# Fitting a nanobody to a helix and strand of a Fis family regulator

This site posed a mixed chemical problem: a helix carrying both greasy and charged side chains lay beside a strand with backbone groups available for hydrogen bonding. A binder had to cover the hydrophobic surface without leaving polar groups buried and unpaired. The target was a Fis family transcriptional regulator from Catenovulum, possibly just one domain of it, and the binder was a 123-residue nanobody. No binding was measured; every structure was predicted and every outcome inferred from those predictions.

Target sequence: MNKKQIKKTEKQIIEQLTKVCHLALAQIEGFVWLTHKVNYDQLQSSLIVICVFDTQASASQAQLKQQQITLKDWIVEHLKTVNICLNKPDKQIKLDNEQACEKQHQGNWHARISQL

Starting nanobody: QVQLVESGGGLVQAGGSLRLSCAASGRTSSIYWTGWFRQAPGKERESVAAINRDGDSTHYADSVKGRFTISRDNSKNTVYLQMNSLKPEDTAVYYCAAYPWDGGVNPIGRVYWGQGTQVTVSS

Predicted structure:
Amino acid sequence: MNKKQIKKTEKQIIEQLTKVCHLALAQIEGFVWLTHKVNYDQLQSSLIVICVFDTQASASQAQLKQQQITLKDWIVEHLKTVNICLNKPDKQIKLDNEQACEKQHQGNWHARISQL
Amino acid sequence: QVQLVESGGGLVQAGGSLRLSCAASGRTSSIYWTGWFRQAPGKERESVAAINRDGDSTHYADSVKGRFTISRDNSKNTVYLQMNSLKPEDTAVYYCAAYPWDGGVNPIGRVYWGQGTQVTVSS
């Protein structure tokens, strides 16, 4: 992709994932933030969305309540509005939590996400 | 390192207007999005509106489109929610939230919440 296309696509991803973040902050207990990682040479296969919960317990509870499916559906639907279709959503959308990052990476999210 | 203080709540009759303010202090240059949320008794919290740092991107809940306007004054580090044509259904505690999500990895990008301001719309 050229620089103009990358800049436009990055803005579209941020805008759509921000809408998902607002839905999740409002409706999913324990959800605190999300971020993404992407290589624009391989957009649809490399885009990873990390949904972060405050504790390991709240992340586990979200899975028991099938809220990871709700997050997946919101992310897939919002990205589709800007013509981004994830190749493998179940692998490209990940749940994580602040307690795990604190225990395993001393709270350094940059280090933790770089290993993905 | 970011503190948010909401103000401007109160009691108003249906059809009236209020303007909420969210004043940010601390390391405000790291704030990328500021949003308004609300929660009524016995209901789930919902997103109301959000604005990015440059003010060129905004989002609104369907229930408030055309009635509420989010804006910002960067010289005062303040985000506003102008609420017009208020309805009893708008009665809630309104919270502002700020997050430094910039489209990449943001390991310090925690959501900061204000303590909330009550809005009561009487019929």
């Amino acid at each position: 992709m050229n620089k103009k296309q990358i800049k436009k696509t990055e803005k579209q991803i941020i805008e759509q994932l921000t809408k998902v973040c607002h839905l999740a902050l409002a409706q999913i207990e324990g959800f605190v933030w999300l971020t993404h990682k992407v290589n624009y040479d391989q957009l649809q296969s490399s885009l990873i969305v990390i949904c972060v919960f405050d504790t390991q317990a709240s992340a586990s509870q979200a899975q028991l309540k099938q809220q990871q499916i709700t997050l997946k559906d919101w992310i897939v639907e919002h990205l589709k509005t800007v013509n981004i279709c994830l190749n493998k959503p179940d692998k490209q959308i990940k749940l994580d939590n602040e307690q795990a990052c604190e225990k395993q990476h001393q709270g350094n999210w940059h280090a933790r996400i770089s290993q993905l | 390192q970011v503190q948010l203080v909401e103000s401007g709540g109160g009691l108003v009759q249906a059809g009236g207007s209020l303007r909420l303010s969210c004043a940010a202090s601390g390391r405000t240059s790291s704030i990328y999005w500021t949003g308004w949320f609300r929660q009524a008794p016995g209901k789930e919290r919902e997103s109301v509106a959000a604005i990015n740092r440059d003010g060129d991107s905004t989002h609104y809940a369907d229930s408030v489109k055309g009635r509420f306007t989010i804006s910002r004054d960067n010289s005062k580090n303040t985000v506003y929610l102008q609420m017009n044509s208020l309805k009893p259904e708008d009665t809630a505690v309104y919270y502002c939230a700020a997050y430094p999500w910039d489209g990449g990895v943001n390991p310090i990008g925690r959501v900061y919440w204000g303590q909330g301001t009550q809005v009561t719309v009487s019929s």

Numbering runs sequentially along each chain, without an antibody scheme. Initially, the nanobody's framework met the target helix around His22 and Leu25, CDR2 lay near Lys11 and Glu15, and CDR3 reached across to the strand from Trp33 to His36. Each mutant was made from, and compared with, the best design so far, called the working design.

## CDR3 along the target's strand

G103N replaced a CDR3 glycine whose backbone hydrogen-bonded to target His36. Predicted binding was reduced, and the mutant could not be placed reliably. The loop may have needed glycine's small size or backbone freedom here.

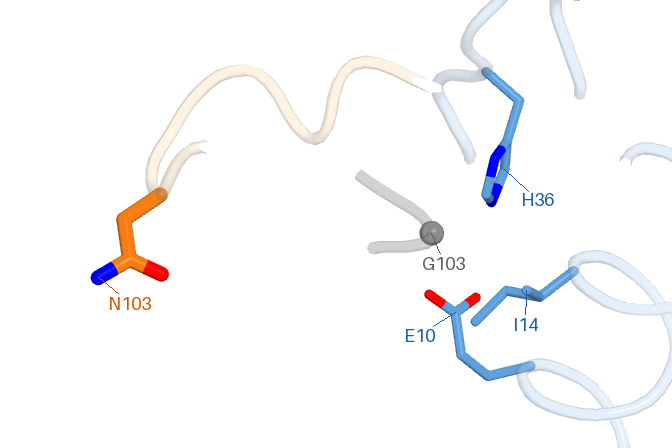
G103N overlaid on the earlier pose near target Glu10, Ile14 and His36, with the old side chain gray, the new one orange and target residues blue. These views use one predicted model apiece and draw its polar contacts as dashes; only those that persist from model to model count as bonds in the text.

I108L altered a CDR3 residue with no consistent target contact. Predicted affinity was higher, and this became the working design. Leucine made no lasting contact either, while hydrogen bonds from binder Trp33 to target Thr18 and binder Ser57 to target Glu15 disappeared. The contacts did not explain the gain.

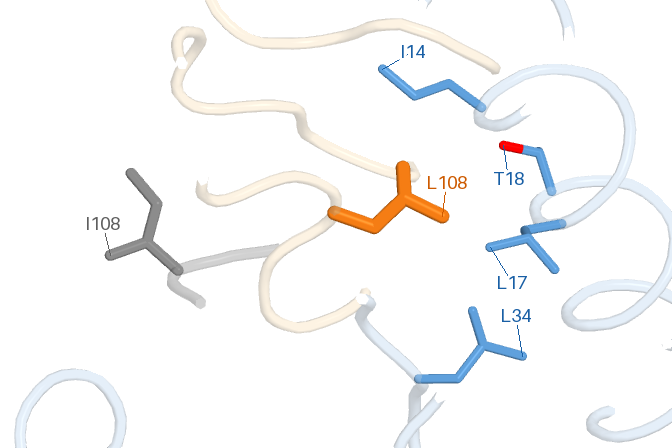
I108L near target Ile14, Leu17, Thr18 and Leu34, with the old binder overlaid on the new pose.

D56Y/V111W changed a CDR2 aspartate that by now had no stable partner, and a valine resting against target Leu25 and Trp33. Predicted binding was sharply reduced, with no dependable pose. Tryptophan may have been too large for the valine's space, although the tyrosine could also have contributed.

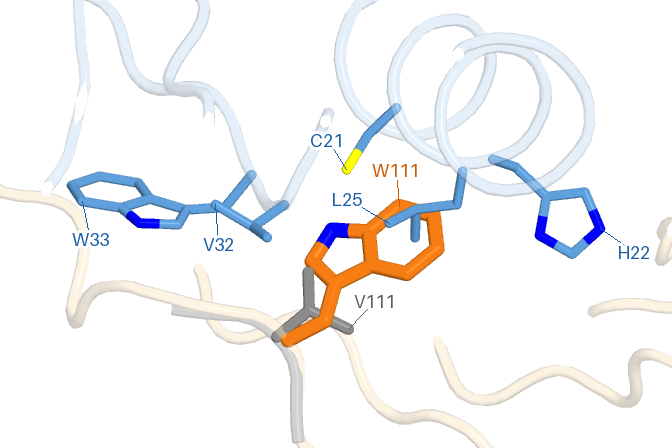
V111W overlaid on the earlier pose beside target Cys21, His22, Leu25, Val32 and Trp33.

G109D added a carboxylate where glycine had grazed target Trp33 and Leu34. Predicted affinity was lower. Aspartate only brushed those residues and Thr35, so it probably brought a charge near the strand without a partner to compensate.

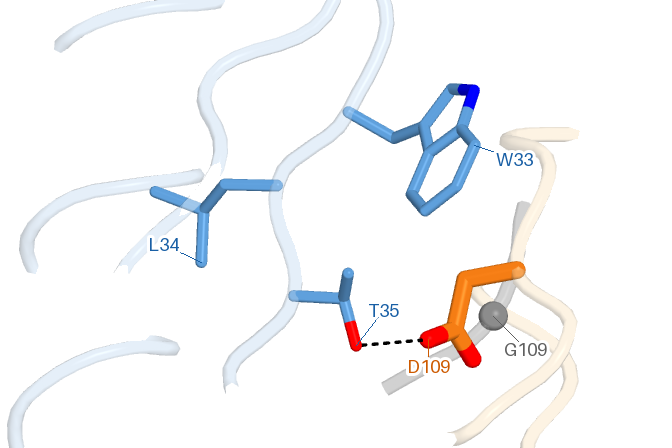
G109D beside target Trp33, Leu34 and Thr35.

R110M removed an arginine that lay against target Trp33 and formed a salt bridge with target Glu98. Predicted affinity fell steeply, and no convincing complex emerged. Methionine kept a long side chain but lacked the positive charge, which may have mattered near that glutamate.

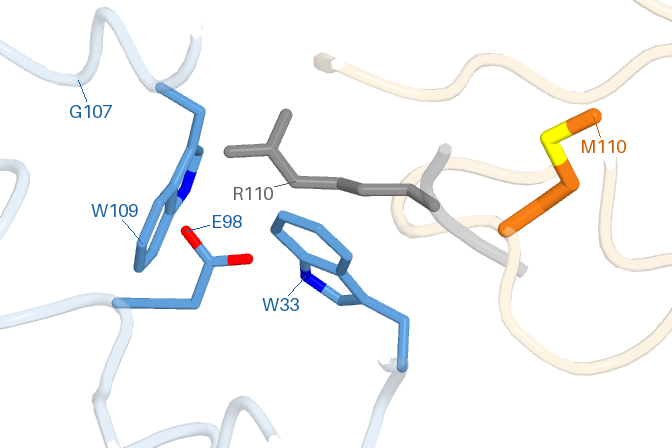
R110M among target Trp33, Glu98, Gly107 and Trp109.

W33R/W101Y/P107A changed the binder's Trp33, which contacted target Thr18, its Trp101, which contacted Ile14, and its Pro107, which skimmed Thr35. Predicted binding was greatly reduced, and the pose was uncertain. Trading a CDR1 aromatic for a charge against the helix was a plausible cause, but it was not tested alone.

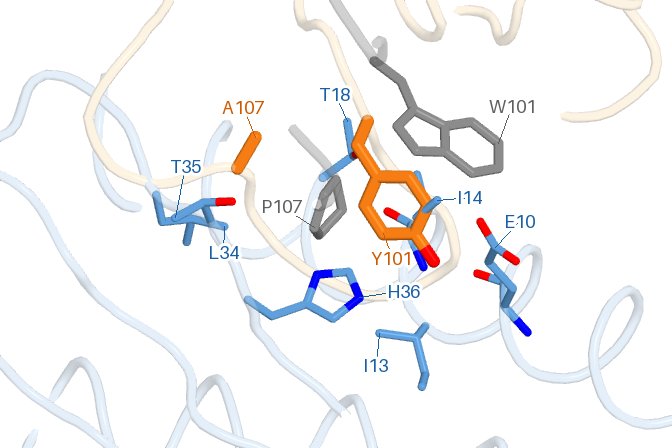
W101Y and P107A overlaid on the earlier pose near target Ile14, Thr18, Leu34, Thr35 and His36.

W101Y/G109M/R110K involved the tryptophan on target Ile14, the glycine at the strand's edge, and the arginine on target Trp33 and Glu98. Predicted binding was greatly improved, and all three mutations were carried forward.

The nanobody repositioned. Tyr101 stayed on Ile14, while Met109 covered target Ile14, Leu17, Leu34 and Thr35 and made a backbone hydrogen bond to Thr35. Lys110 kept the Trp33 contact and the charge, but not the salt bridge. Binder Val105 also reached target Tyr40, and Asn106 reached Glu10 and Lys37. Filling hydrophobic space with methionine was an attractive explanation, though this mutant could not apportion the credit.

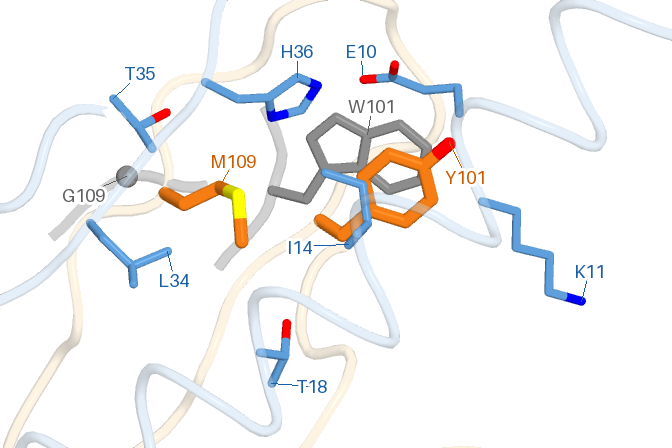
W101Y and G109M near target Ile14, Thr18, Leu34, Thr35 and His36.

## CDR3 and its neighbors across the helix

G104Q/P107D/M109F replaced a glycine just reaching target Glu10, a proline on Ile14, and the methionine spanning helix and strand. The latter two also had backbone hydrogen bonds to target Thr35. Predicted affinity was much lower. In a changed pose, Gln104 grazed Thr35, Asp107 moved to target Asn108 and Trp109, and Phe109 found no regular partner. A rigid ring may have fitted poorly where methionine could bend, but the loop changed too broadly to be sure.

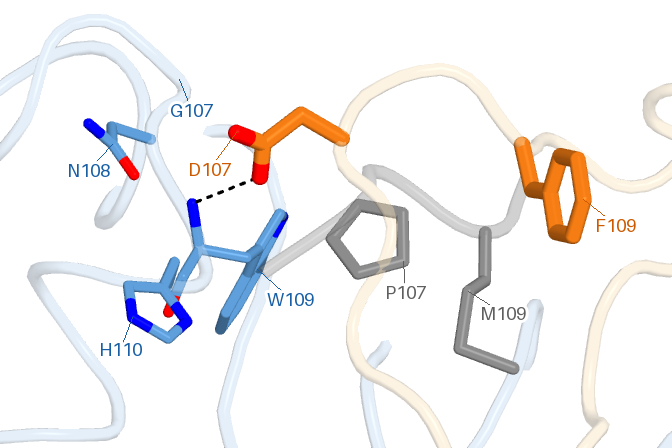
M109F and P107D near target Gly107, Asn108, Trp109 and His110, with the old binder overlaid on the new pose.

Y32V/G35T/V111I changed a CDR1 tyrosine covering target Ile14, Glu15 and Thr18, a glycine just reaching His22, and the valine on target Leu25 and Trp33. Predicted binding was strongly reduced. Binder Thr35 gained a hydrogen bond to His22 and Ile111 added target Cys21, but binder Val32 only skimmed Ile14, and Arg45 lost its bond to the Leu25 backbone. Lost aromatic coverage or crowding by the enlarged residues may have outweighed the additions.

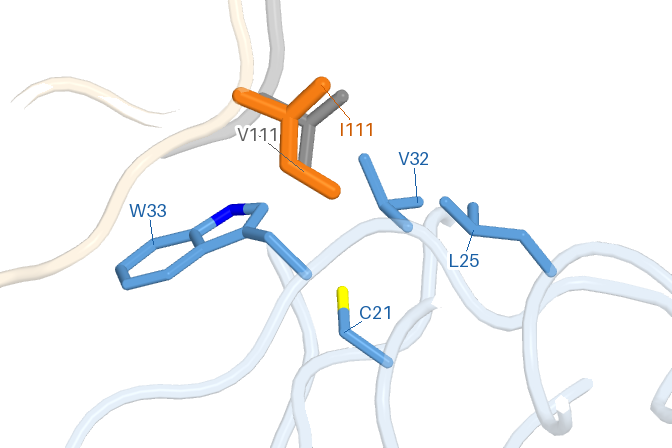
V111I beside target Cys21, Leu25, Val32 and Trp33.

G104H/M109I/V111I again altered the glycine near target Glu10, the methionine between helix and strand, and the valine on Leu25 and Trp33. Predicted affinity dropped substantially. The binder moved, leaving His104 grazing target Thr35, Ile109 against only target Trp33, and Ile111 additionally touching target Val32. Isoleucine, shorter and branched near the backbone, may have been unable to match methionine's reach.

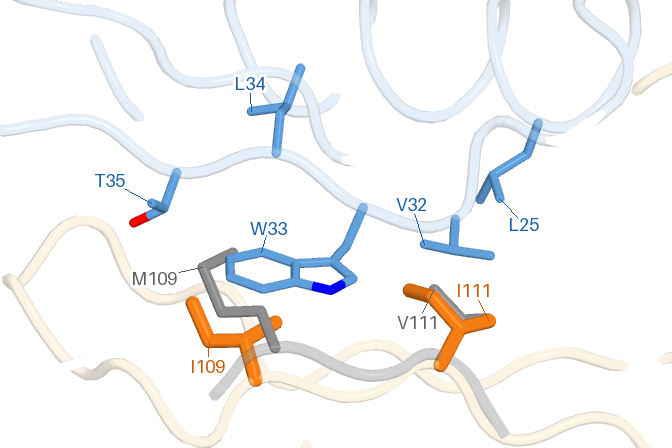
M109I and V111I near target Leu25, Val32, Trp33, Leu34 and Thr35, with the old binder overlaid on the new pose.

Y99W/N106G/L108E changed a tyrosine that now only brushed target Thr18, an asparagine engaging target Glu10, Lys37 and Val38, and a leucine against target Trp33, Trp109 and His110. Predicted binding was improved, making this the working design.

In the adjusted pose, Trp99 hydrogen-bonded to Thr18 and lay across target Cys21, His22 and Leu25. Gly106 and Glu108 had no persistent contacts. Binder Trp33 regained its bond to Thr18, and the backbone of binder Trp36 bonded to His22. The indole, a broad ring with a hydrogen-bond donor, probably suited this partly polar patch, though the other mutations may have helped the loop settle.

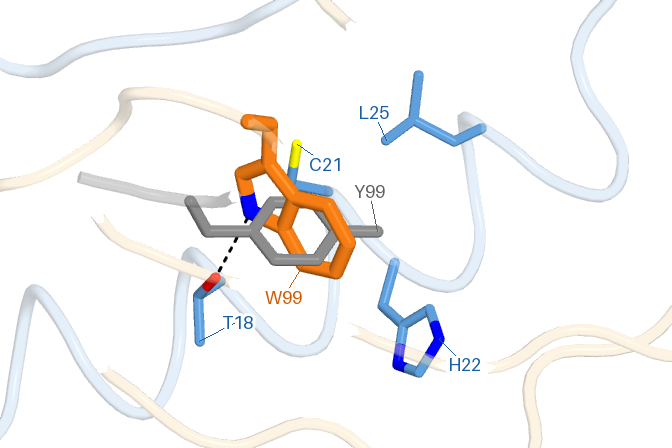
Y99W against target Thr18, Cys21, His22 and Leu25.

G104D/P107A replaced a glycine whose backbone now bonded to target Thr35 and a proline that had lost regular contact. Predicted affinity was higher, and both mutations were kept. Asp104 merely grazed Thr35 and Ala107 had no consistent partner, so direct contacts offered no explanation. A change in the loop's preferred shape was possible.

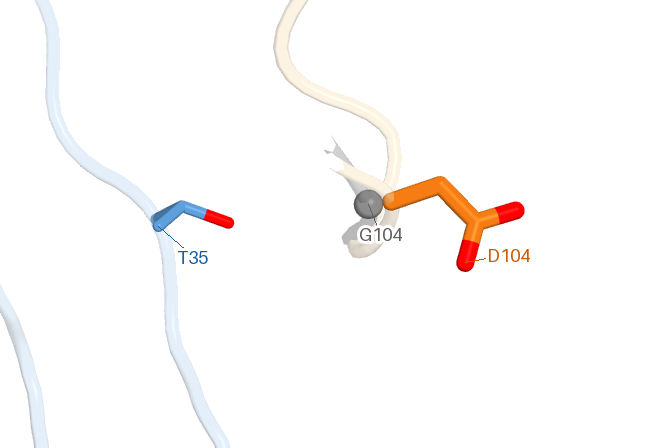
G104D beside target Thr35.

## The larger CDR3 side chains

M109G removed the methionine, which in this pose lay against target Trp33 and made a backbone hydrogen bond to it. Predicted binding was markedly reduced. Glycine only skimmed target Val32 and Trp33, and binder Tyr101 lost contact with Thr18. This single mutation showed that methionine mattered in the model, probably by both covering the strand and steadying the loop.

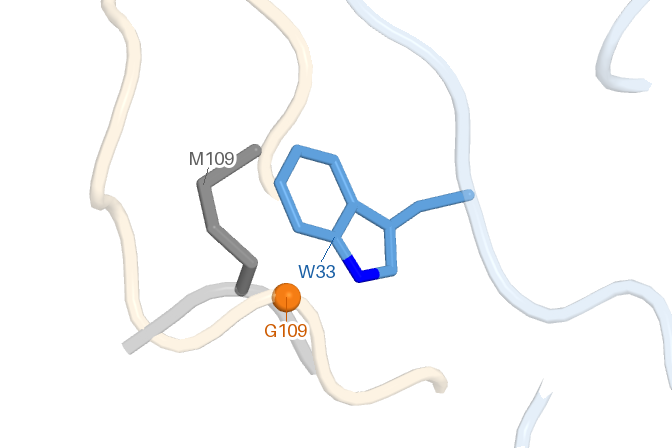
M109G beside target Trp33.

D56S/W99I/G103A changed an aspartate again salt-bridged to target Lys11, the tryptophan spanning Thr18 to Leu25, and a glycine lightly touching Glu10, Ile14, Thr35 and His36. Predicted affinity was far lower. Ser56 and Ala103 made no sustained contacts. Ile99 touched Thr18, Cys21 and His22, but lacked the hydrogen bond and missed Leu25. Losing the charge pair, the indole or glycine's flexibility could each have contributed.

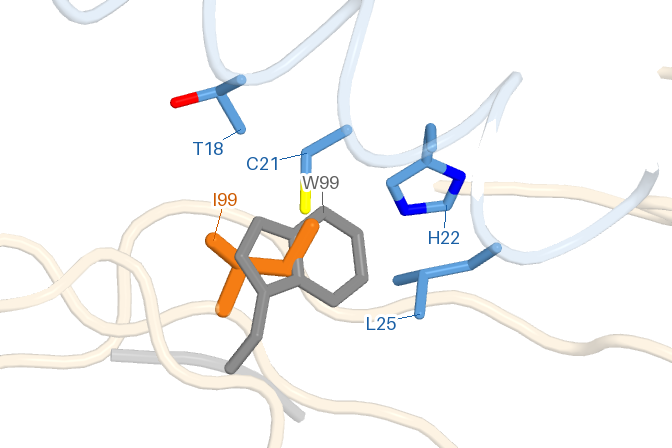
W99I against target Thr18, Cys21, His22 and Leu25.

W99Y/V105I/M109G altered that same tryptophan, a valine contacting target Thr35, Trp109 and Ile113, and the methionine on target Trp33. Predicted binding was heavily reduced. Tyr99 bonded to His22 and retained Leu25 but lost Thr18 and Cys21, while Ile105 and Gly109 made only glancing contacts. Since M109G had been costly alone, the other two mutations could not be judged separately.

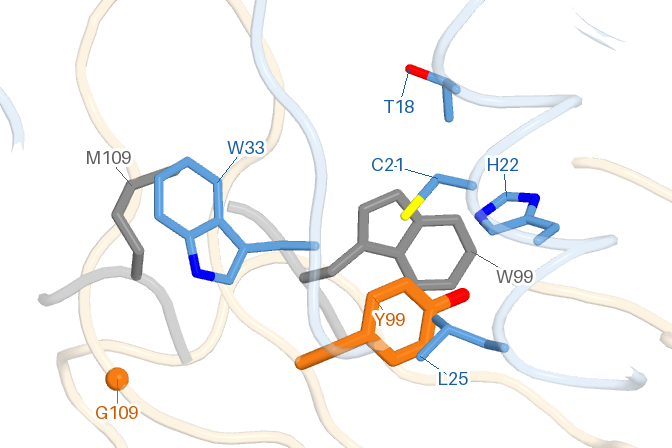
W99Y and M109G near target Thr18, Cys21, His22, Leu25 and Trp33.

Y101W restored the starting residue where tyrosine now contacted target Ile14, Leu17, Thr18, Leu34, Thr35 and His36, with a hydrogen bond to His36. Predicted affinity fell sharply, and no reliable pose was found. Tryptophan had occupied this same groove in the starting design, so the preference for tyrosine probably depended on the remodeled loop around it.

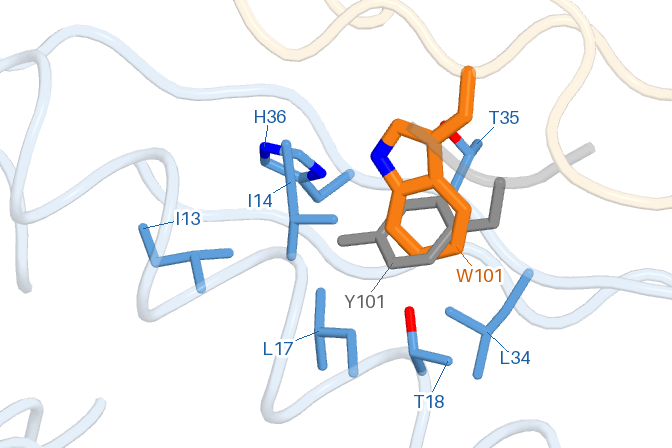
Y101W among target Ile14, Leu17, Thr18, Leu34, Thr35 and His36.

W99Y/Y101W/M109G reverted the residues on the helix, in the groove and against target Trp33 together. Predicted binding was again greatly reduced. The nanobody shifted, with Tyr99 covering target Thr18, Cys21, His22 and Leu25 without a hydrogen bond, Trp101 touching only Ile14, and Gly109 grazing Trp33. Restoring these neighbors did not rescue Trp101, suggesting that the rest of the loop also shaped its fit.

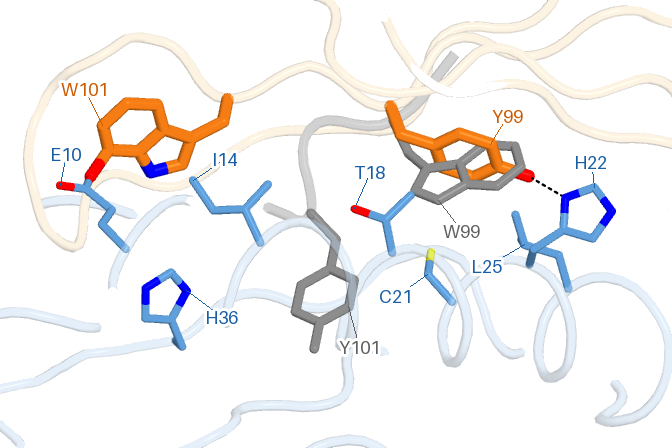
Y101W and W99Y near target Ile14, Thr18, Cys21, His22, Leu25 and His36, with the old binder overlaid on the new pose.

## CDR1 and the helix face

Y32N/W33F/Y101Q changed a tyrosine now just brushing target Ile14, a tryptophan contacting Ile14 and hydrogen-bonding to Thr18, and the tyrosine in the groove. Predicted affinity was much lower. Asn32 had no regular partner, Phe33 touched Thr18 without the bond, and Gln101 retained only Ile14. The salt bridge from binder Asp56 to Lys11 also vanished. Reduced aromatic surface and lost hydrogen bonds were likely costs.

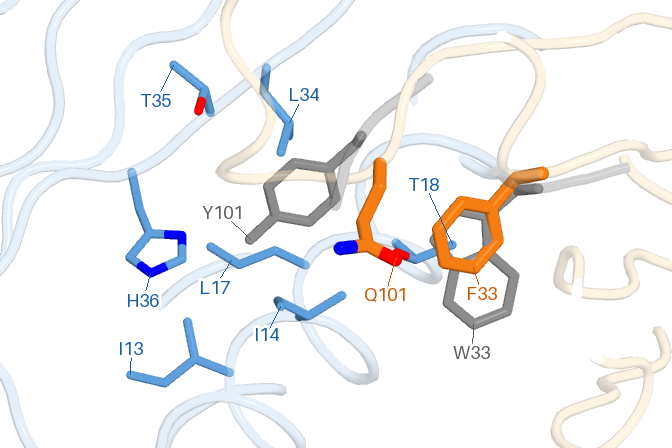
Y101Q and W33F near target Ile14, Leu17, Thr18, Leu34, Thr35 and His36.

Y32N/G35N/A50S introduced polar groups at the tyrosine near target Ile14 and at two small residues lightly touching target His22. Predicted binding was considerably reduced. Asn35 hydrogen-bonded to His22, while Asn32 and Ser50 made only faint contacts, and binder Trp36 and Ser47 lost their hold on His22. As with threonine at position 35, a new bond may have come with crowding, although both mutants had also lost Tyr32.

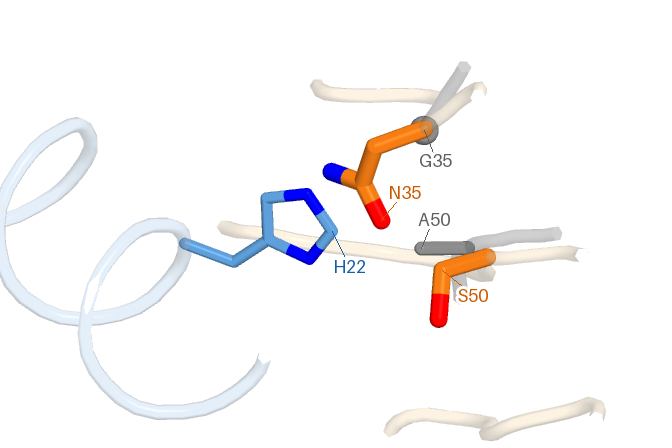
G35N and A50S beside target His22.

## What the target's surface asked for

The best design overall was the working design established by G104D/P107A. Relative to the start it carried Y99W/W101Y/G104D/N106G/P107A/I108E/G109M/R110K, all in CDR3. Its predicted affinity was much higher, and its interface was modeled with confidence.

Final nanobody: QVQLVESGGGLVQAGGSLRLSCAASGRTSSIYWTGWFRQAPGKERESVAAINRDGDSTHYADSVKGRFTISRDNSKNTVYLQMNSLKPEDTAVYYCAAWPYDGDVGAEMKVYWGQGTQVTVSS

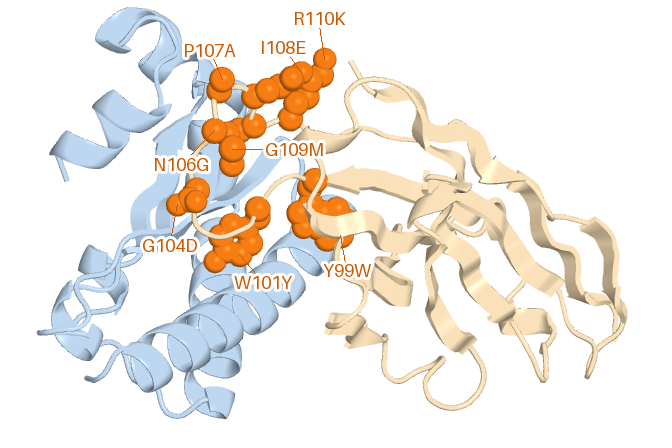
The final complex, with the target pale blue, the binder pale orange and side chains differing from the start shown as orange spheres.

The predictions favored aromatics able to hydrogen-bond along the helix: binder Trp33 and Trp99 both bonded to target Thr18, and Tyr101 filled the groove between helix and strand while bonding to His36. They also favored a long, flexible, nonpolar methionine at binder position 109, against target Trp33. Single reversions supported Tyr101 and Met109 directly, whereas the case for the two tryptophans rested on combined mutations.

Around that core, binder Phe37, Ser47 and His59 surrounded target His22, Val111 met Leu25, and Val105 reached target Thr35, Trp109 and Ile113. At the polar edge, binder Asp56 paired with target Lys11 and Ser57 bonded to Glu15. A positive residue at binder position 110 appeared preferable, even without a salt bridge.

The predictions disfavored glycine or aspartate at binder position 109, methionine at 110, asparagine at 103, and tryptophan at 101 once the loop had been remodeled. More tentatively, they favored keeping Tyr32 and leaving Gly35 and Val111 small, since the extra contacts made by larger residues at those two positions never came with improved predicted binding.